User: What is the target?

Model: It is TniQ from Spiribacter, or possibly one domain of that protein.

User: Here are the sequences.

Target: MDSTTAERRYRAFLAAAQLRFPWQFRTRGQSDDQEGVQVDVPPGWYGVLERLFHDVEAVMPAAEREGFRWRRLCARHAMLEVAFDGLRDPVSPRVVEARERAAVTCDVCGHPGARREVAGRYAVSCTRHFIQRLLQCHPEGESGARLWWGTPQPVLGGRSPAAYMEADPPTETLIEQALRLAMPPVPRLDAPNRERLQAAWPVLDEALGERLRSLRVAAFDPRSGRGGTLIAMLAGDADPSAQAAAVTRLARNGFSDLRLRLVGQSDLASPAAAADPWACMLALEASIDIPRATPDQSVLVR

Starting minibinder: MLREIFDFMLERRKREGNVENLEAYLIILKLFIENAEKFKFEGLTLEEQKKIFKEQYEKFKKAYEELKKKQ

Structure prediction before any mutation:
Amino acid sequence: MDSTTAERRYRAFLAAAQLRFPWQFRTRGQSDDQEGVQVDVPPGWYGVLERLFHDVEAVMPAAEREGFRWRRLCARHAMLEVAFDGLRDPVSPRVVEARERAAVTCDVCGHPGARREVAGRYAVSCTRHFIQRLLQCHPEGESGARLWWGTPQPVLGGRSPAAYMEADPPTETLIEQALRLAMPPVPRLDAPNRERLQAAWPVLDEALGERLRSLRVAAFDPRSGRGGTLIAMLAGDADPSAQAAAVTRLARNGFSDLRLRLVGQSDLASPAAAADPWACMLALEASIDIPRATPDQSVLVR
Amino acid sequence: MLREIFDFMLERRKREGNVENLEAYLIILKLFIENAEKFKFEGLTLEEQKKIFKEQYEKFKKAYEELKKKQ
Repeated sequence: MDSTTAERRYRAFLAAAQLRFPWQFRTRGQSDDQEGVQVDVPPGWYGVLERLFHDVEAVMPAAEREGFRWRRLCARHAMLEVAFDGLRDPVSPRVVEARERAAVTCDVCGHPGARREVAGRYAVSCTRHFIQRLLQCHPEGESGARLWWGTPQPVLGGRSPAAYMEADPPTETLIEQALRLAMPPVPRLDAPNRERLQAAWPVLDEALGERLRSLRVAAFDPRSGRGGTLIAMLAGDADPSAQAAAVTRLARNGFSDLRLRLVGQSDLASPAAAADPWACMLALEASIDIPRATPDQSVLVR
Repeated sequence: MLREIFDFMLERRKREGNVENLEAYLIILKLFIENAEKFKFEGLTLEEQKKIFKEQYEKFKKAYEELKKKQ
């Protein structure tokens, strides 16, 4: 929705609210600028606010209406923020109820939703709008996300995700799971980053010995070349003392920016893994294999 | 489709060339098979899902055994 259409919707909402609940929107003095009432909520929450205005209308004694007005009705960190002047006791419970409604109301469309994080930003989203926000953060950028969104999927009966959502299906469908299962390409490590991370192998070999069987990195930032979590897969069980020793050794060898997770093969068969094997599988798909350096490749015929 | 997703993941594991990575997937696929009733995919019956998980387990197992023999 473009900014002109969004601004028109906002003005229409505010005008309608002021017409239907005039005593709640009294201004004190001059212009109609922000000093009267500050309203800055996403459109999907307009219905939450209208319910709040109705509820306050029903509970405010007539004698107390003249002293009441809204000061601030804003979204902040995916929470409804409300400030008002006037009698508090009948209003405060309605404000709590409105905040609770907002917490489960999609801020785009007003359908049922949940507070969800995408790329470090919280919003209350239904499944459909959560998927749209997740696609905006697609590892291959907007082009990759648009291609996937428009591509027919066997799990959706040959429909693209876009076509499936247009058919008005339940928004809590397989599409959220299918998107996560479709596993966008994991960014490759360039040669400098690969060589640096491969240098962790001898450091960890000294700390963990022959039990160290594979090394992967998750949440790595390829642009900075720093950060992330090394996942060291071990024969047998991991123990806390081995982890502490390995972390210390990594820090002393120039890897203090990396976290370390030891995973024994029994951890993959644990009760927690059995409860959510998709989470285990997705964690492996979100990480990059770090092979041992081949001695001959670094000095081949030079 | 679920088969194509697993086929994609198998190809990635083969390119990594590490038998331990394939073994991790065998353990996870066994969990899918043993707990198949807990995982419902639209357009598939429980029986179809079990069949797909078992087929994929055998594909990963074959790749695991071939790679292990080279090492």

Where is the site?

Model: It centers on a largely nonpolar helical surface around the target's P277, W278 and M281, bordered by charged R213, R216, E285 and D289. The binder's first two helices lie against it. All structures and binding effects described here are computed, not measured in a laboratory.

User: Taking the starting binder as the reference, what does N21R do? Its N21, in helix 2, hydrogen-bonds to the target's S214 and D289.

Model: Predicted affinity falls. Arginine forms a salt bridge with D289 and hydrogen-bonds to target L284 and S287, but the pose shifts, and binder E16 loses its salt bridge to target R216. The long side chain probably fits only by displacing the binder.

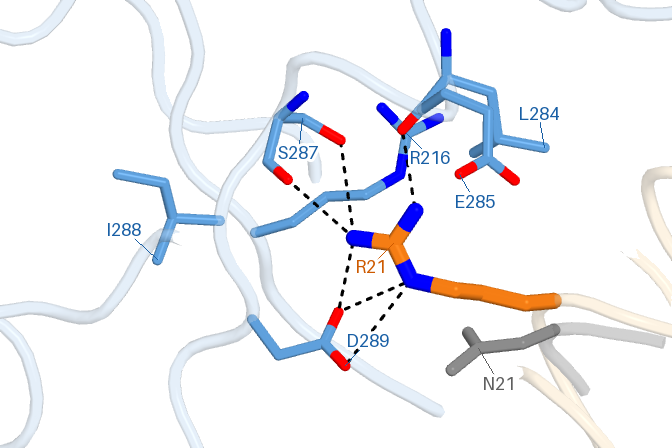
N21R near target L284, S287 and D289, with the old side chain gray, the new one orange and target residues blue. In every panel, a dashed line is a polar contact in that particular model; the text counts only contacts that most of the models share.

User: What about E20L? E20, in helix 2, rests against target R213 and hydrogen-bonds to Q265.

Model: This design is less likely to bind, by the model. Leucine keeps the R213 contact but cannot hydrogen-bond to Q265, and may be too greasy for these polar surroundings.

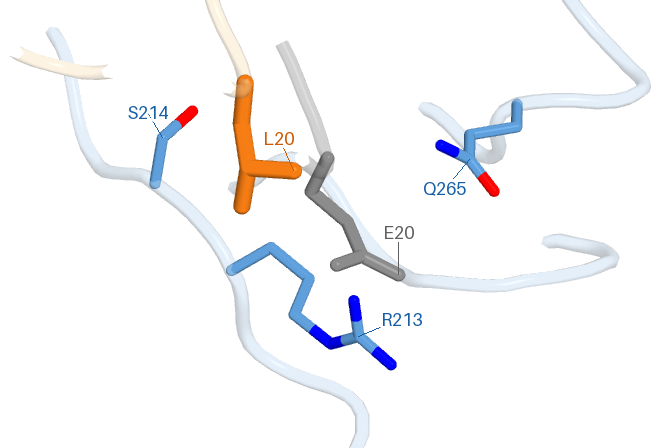
E20L with target R213, S214 and Q265.

User: And E20D, replacing that same glutamate?

Model: Predicted affinity rises, making this the reference. Aspartate gives up Q265 but forms a salt bridge with target R213, which its shorter reach may suit.

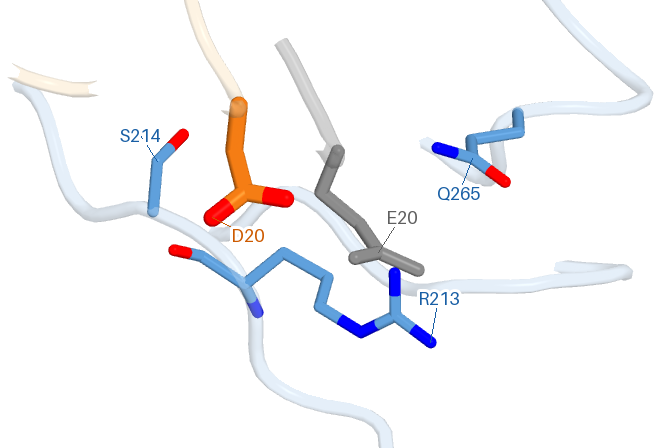
E20D with target R213, S214 and Q265.

User: E4, in helix 1, has no lasting contact with the target. How does E4V fare?

Model: Predicted affinity is essentially unchanged, so the reference stays. Valine reaches target L179 in a shifted pose, but this peripheral contact seems to add little.

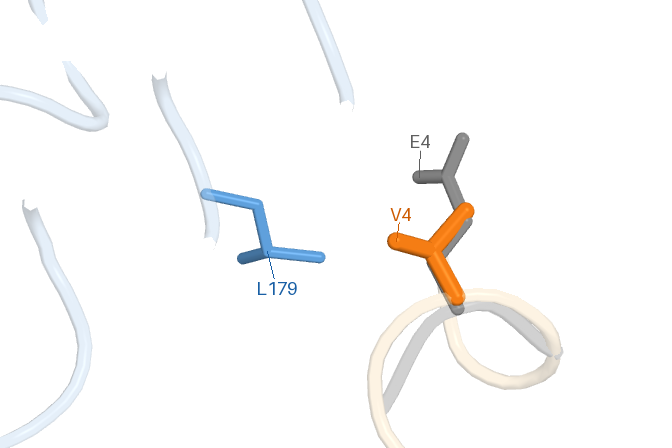
E4V beside target L179.

User: Y25, in helix 2, lies against target M281 and L284 and hydrogen-bonds to E285. What happens with Y25H?

Model: It brings a predicted gain and joins E20D in the reference. Histidine keeps both nonpolar contacts without the hydrogen bond. The pose shifts and binder F8 meets target M183, so a smaller ring may let the helices settle better.

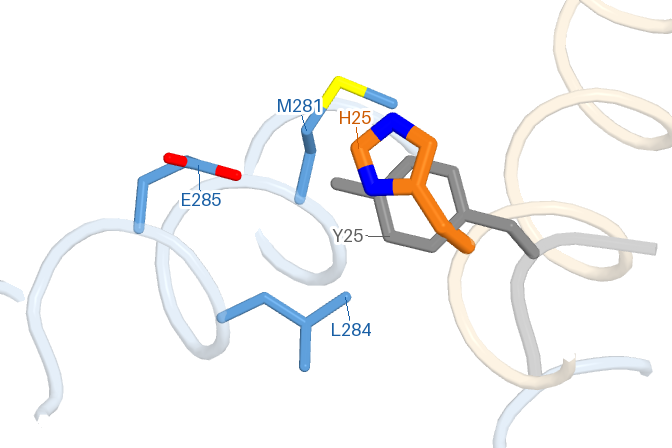
Y25H with target M281, L284 and E285.

User: What of E16K? E16, in helix 1, forms a salt bridge with target R216, yet also touches the like-charged D289.

Model: Predicted affinity falls sharply, and the binder can no longer be placed reliably. There are no new contacts to interpret, but lysine presumably turns attraction to R216 into repulsion, outweighing any benefit near D289.

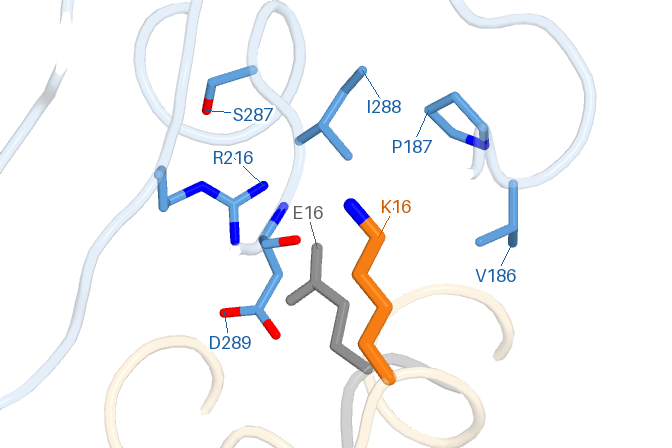
E16K laid onto the earlier design's pose, near target R216 and D289.

User: F8, also in helix 1, leans on target M183. What does F8R do?

Model: The result is a large predicted loss. Arginine finds no stable partner, and binder D20 loses its salt bridge to target R213. A charge probably suits this nonpolar spot poorly, though the contacts hardly explain so large an effect.

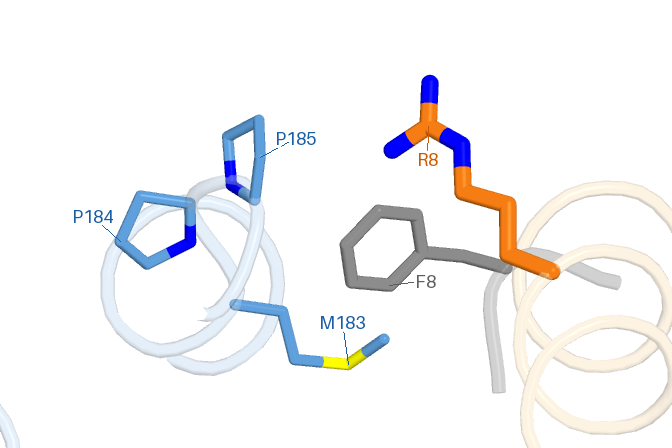
F8R near target M183, P184 and P185.

User: D20 touches target R213 and pairs with its charge. How does D20Q compare?

Model: Predicted affinity holds about level, and D20 stays. Glutamine touches R213 without a salt bridge, while binder N18 regains a hydrogen bond to that residue's backbone. Given the leucine result, polarity seems to matter more than charge here, though that leaves aspartate's advantage over glutamate unexplained.

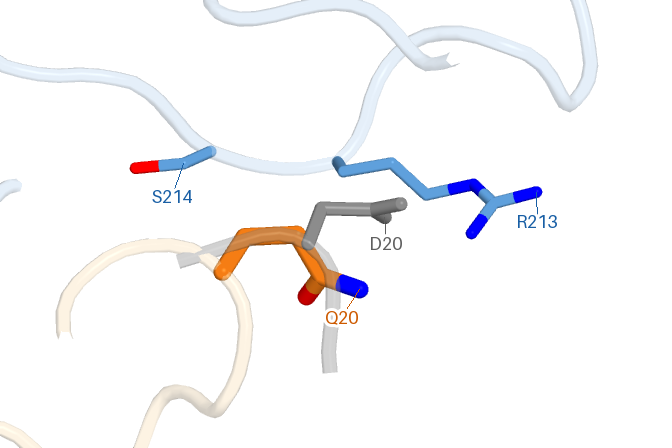
D20Q with target R213 and S214.

User: N35, in helix 2, only grazes target A274. What about N35S?

Model: The model finds it about as likely to bind, so N35 is kept. Serine also just brushes A274, suggesting that little depends on this contact. The pose shifts and binder F8 leaves target M183 at no evident cost.

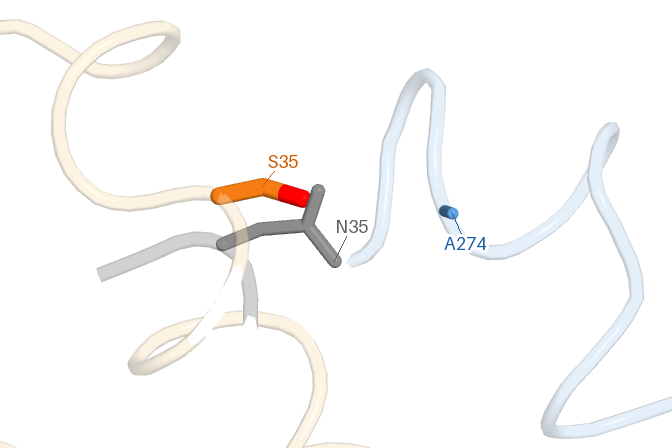
N35S beside target A274.

User: What about M1W/R12K? The terminal M1 touches target E176. R12, in helix 1, contacts target V186, forms a salt bridge with E285 and hydrogen-bonds to the backbones of P184 and E285.

Model: Together they give a predicted loss. In a shifted pose, tryptophan meets target P152, while lysine retains only the salt bridge. Losing arginine's backbone bonds could be responsible, but the effects of the two mutations cannot be separated.

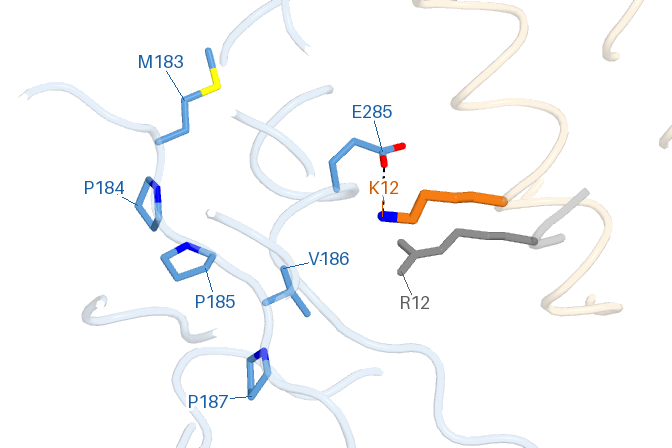
R12K with target P184, V186 and E285.

User: And R12I alone, replacing that same arginine?

Model: Predicted affinity falls. The pose shifts, and isoleucine keeps target V186 but neither the salt bridge nor the backbone bonds. Arginine probably suits this spot because it combines a nonpolar stem with a charged, hydrogen-bonding tip.

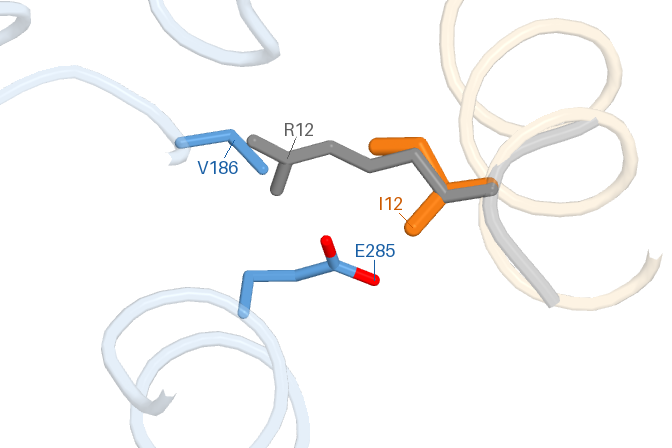
R12I with target V186 and E285.

User: What does M1D do to the terminal methionine that touches target E176?

Model: This design is much less likely to bind, by the model. Aspartate makes no lasting contact, the pose shifts, and binder F8 parts from target M183. Repulsion from E176 is plausible, but the contacts do not account for the size of the drop.

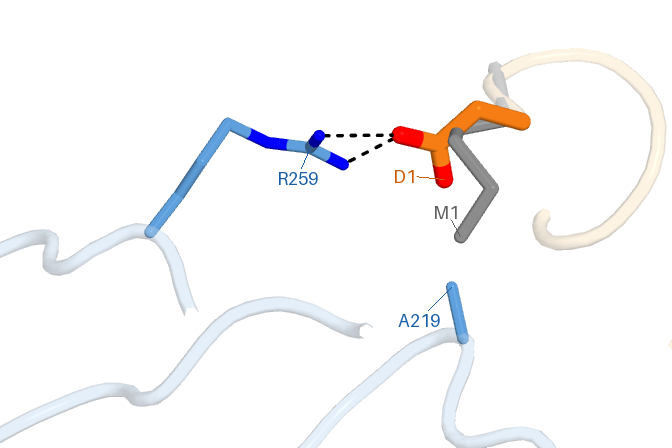
M1D with target A219 and R259.

User: F32, in helix 2, covers target P277, W278 and M281, and F39, in the following loop, touches P277. How does F32M/F39L fare?

Model: Predicted affinity rises, and both mutations enter the reference. M32 keeps P277 and W278, and L39 keeps P277. Elsewhere, binder M9 reaches target W278, N35 sits closer against A274, and H25 hydrogen-bonds to E285. Slimmer nonpolar side chains may nest better here, though neither mutation can be credited alone.

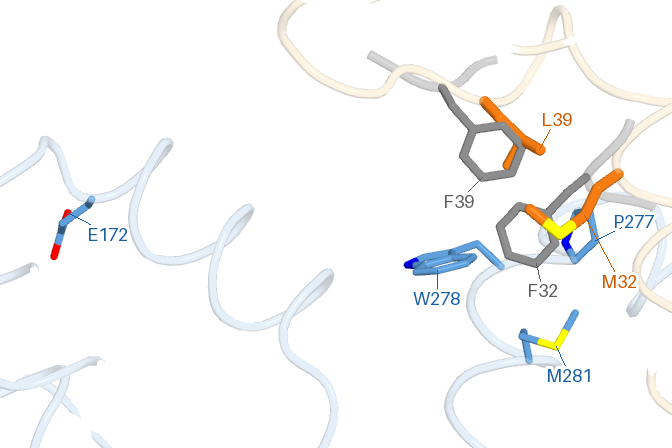
F32M/F39L with target P277, W278 and M281.

User: H25 now contacts target M281 and L284 and hydrogen-bonds to E285. What about H25N?

Model: There is a predicted gain, and N25 is carried forward. Asparagine merely skims M281 and L284 and drops the hydrogen bond, while binder F6 comes against target M281. As with Y25H, less bulk here may let helix 1 sit better.

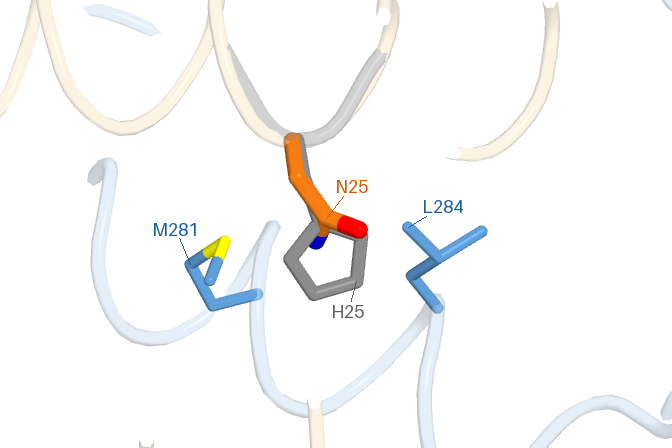
H25N with target M281 and L284.

User: L31, in helix 2, nestles against target A273, A274 and P277. What does L31F do?

Model: Predicted affinity falls steeply. Phenylalanine keeps A274 but trades A273 and P277 for L268 and A269, and the pose shifts. The ring is probably too bulky for the space leucine fills.

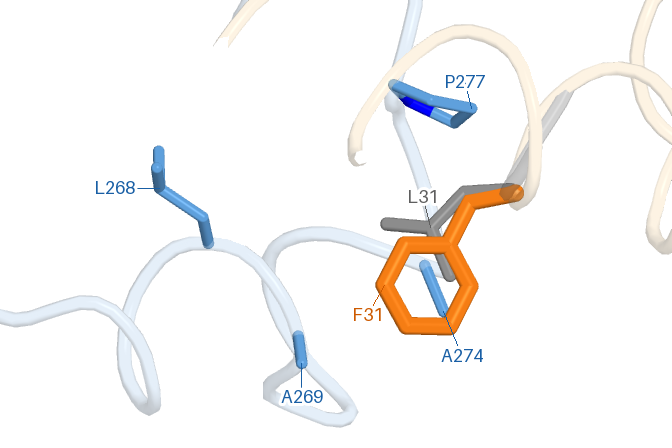
L31F with target L268, A269, A274 and P277.

User: Which design is best overall?

Model: The one carrying E20D/Y25N/F32M/F39L. By the model, it is far more likely to bind than the starting binder, and its interface is predicted with confidence.

Its sequence is: MLREIFDFMLERRKREGNVDNLEANLIILKLMIENAEKLKFEGLTLEEQKKIFKEQYEKFKKAYEELKKKQ

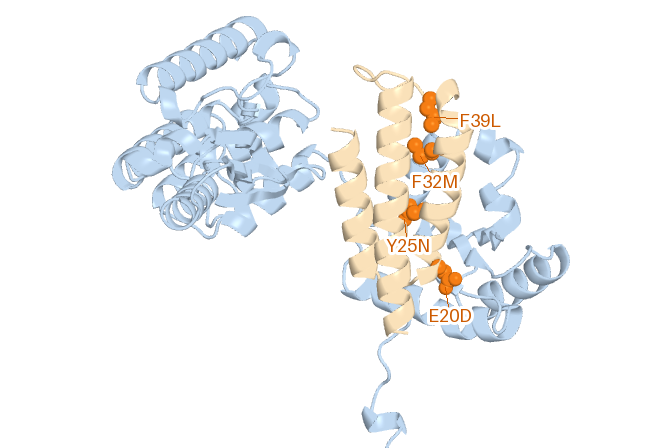
The final complex, with the target pale blue, the binder pale orange and side chains that differ from the start as orange spheres.

User: So what does this target want from a binder?

Model: The predictions favor close nonpolar cover over the target's P277, W278 and M281. Binder L2, I5, F6, M9, I28 and F41 contribute to it, though none was varied. Around P277, the binder does better with leucine at 31 and with M32 and L39 together than with phenylalanines. Position 25 favors a smaller polar side chain such as asparagine.

At the rim, the predictions favor binder R12 facing target E285, an acid at 16 facing R216, a compact hydrogen-bonding N21 between S214 and D289, and aspartate or glutamine at 20 beside R213. The substitutions at 4 and 35 make little difference.

The largest predicted losses come from aspartate at 1, arginine at 8, lysine at 16 and phenylalanine at 31. Isoleucine at 12, leucine at 20 and arginine at 21 are also disfavored.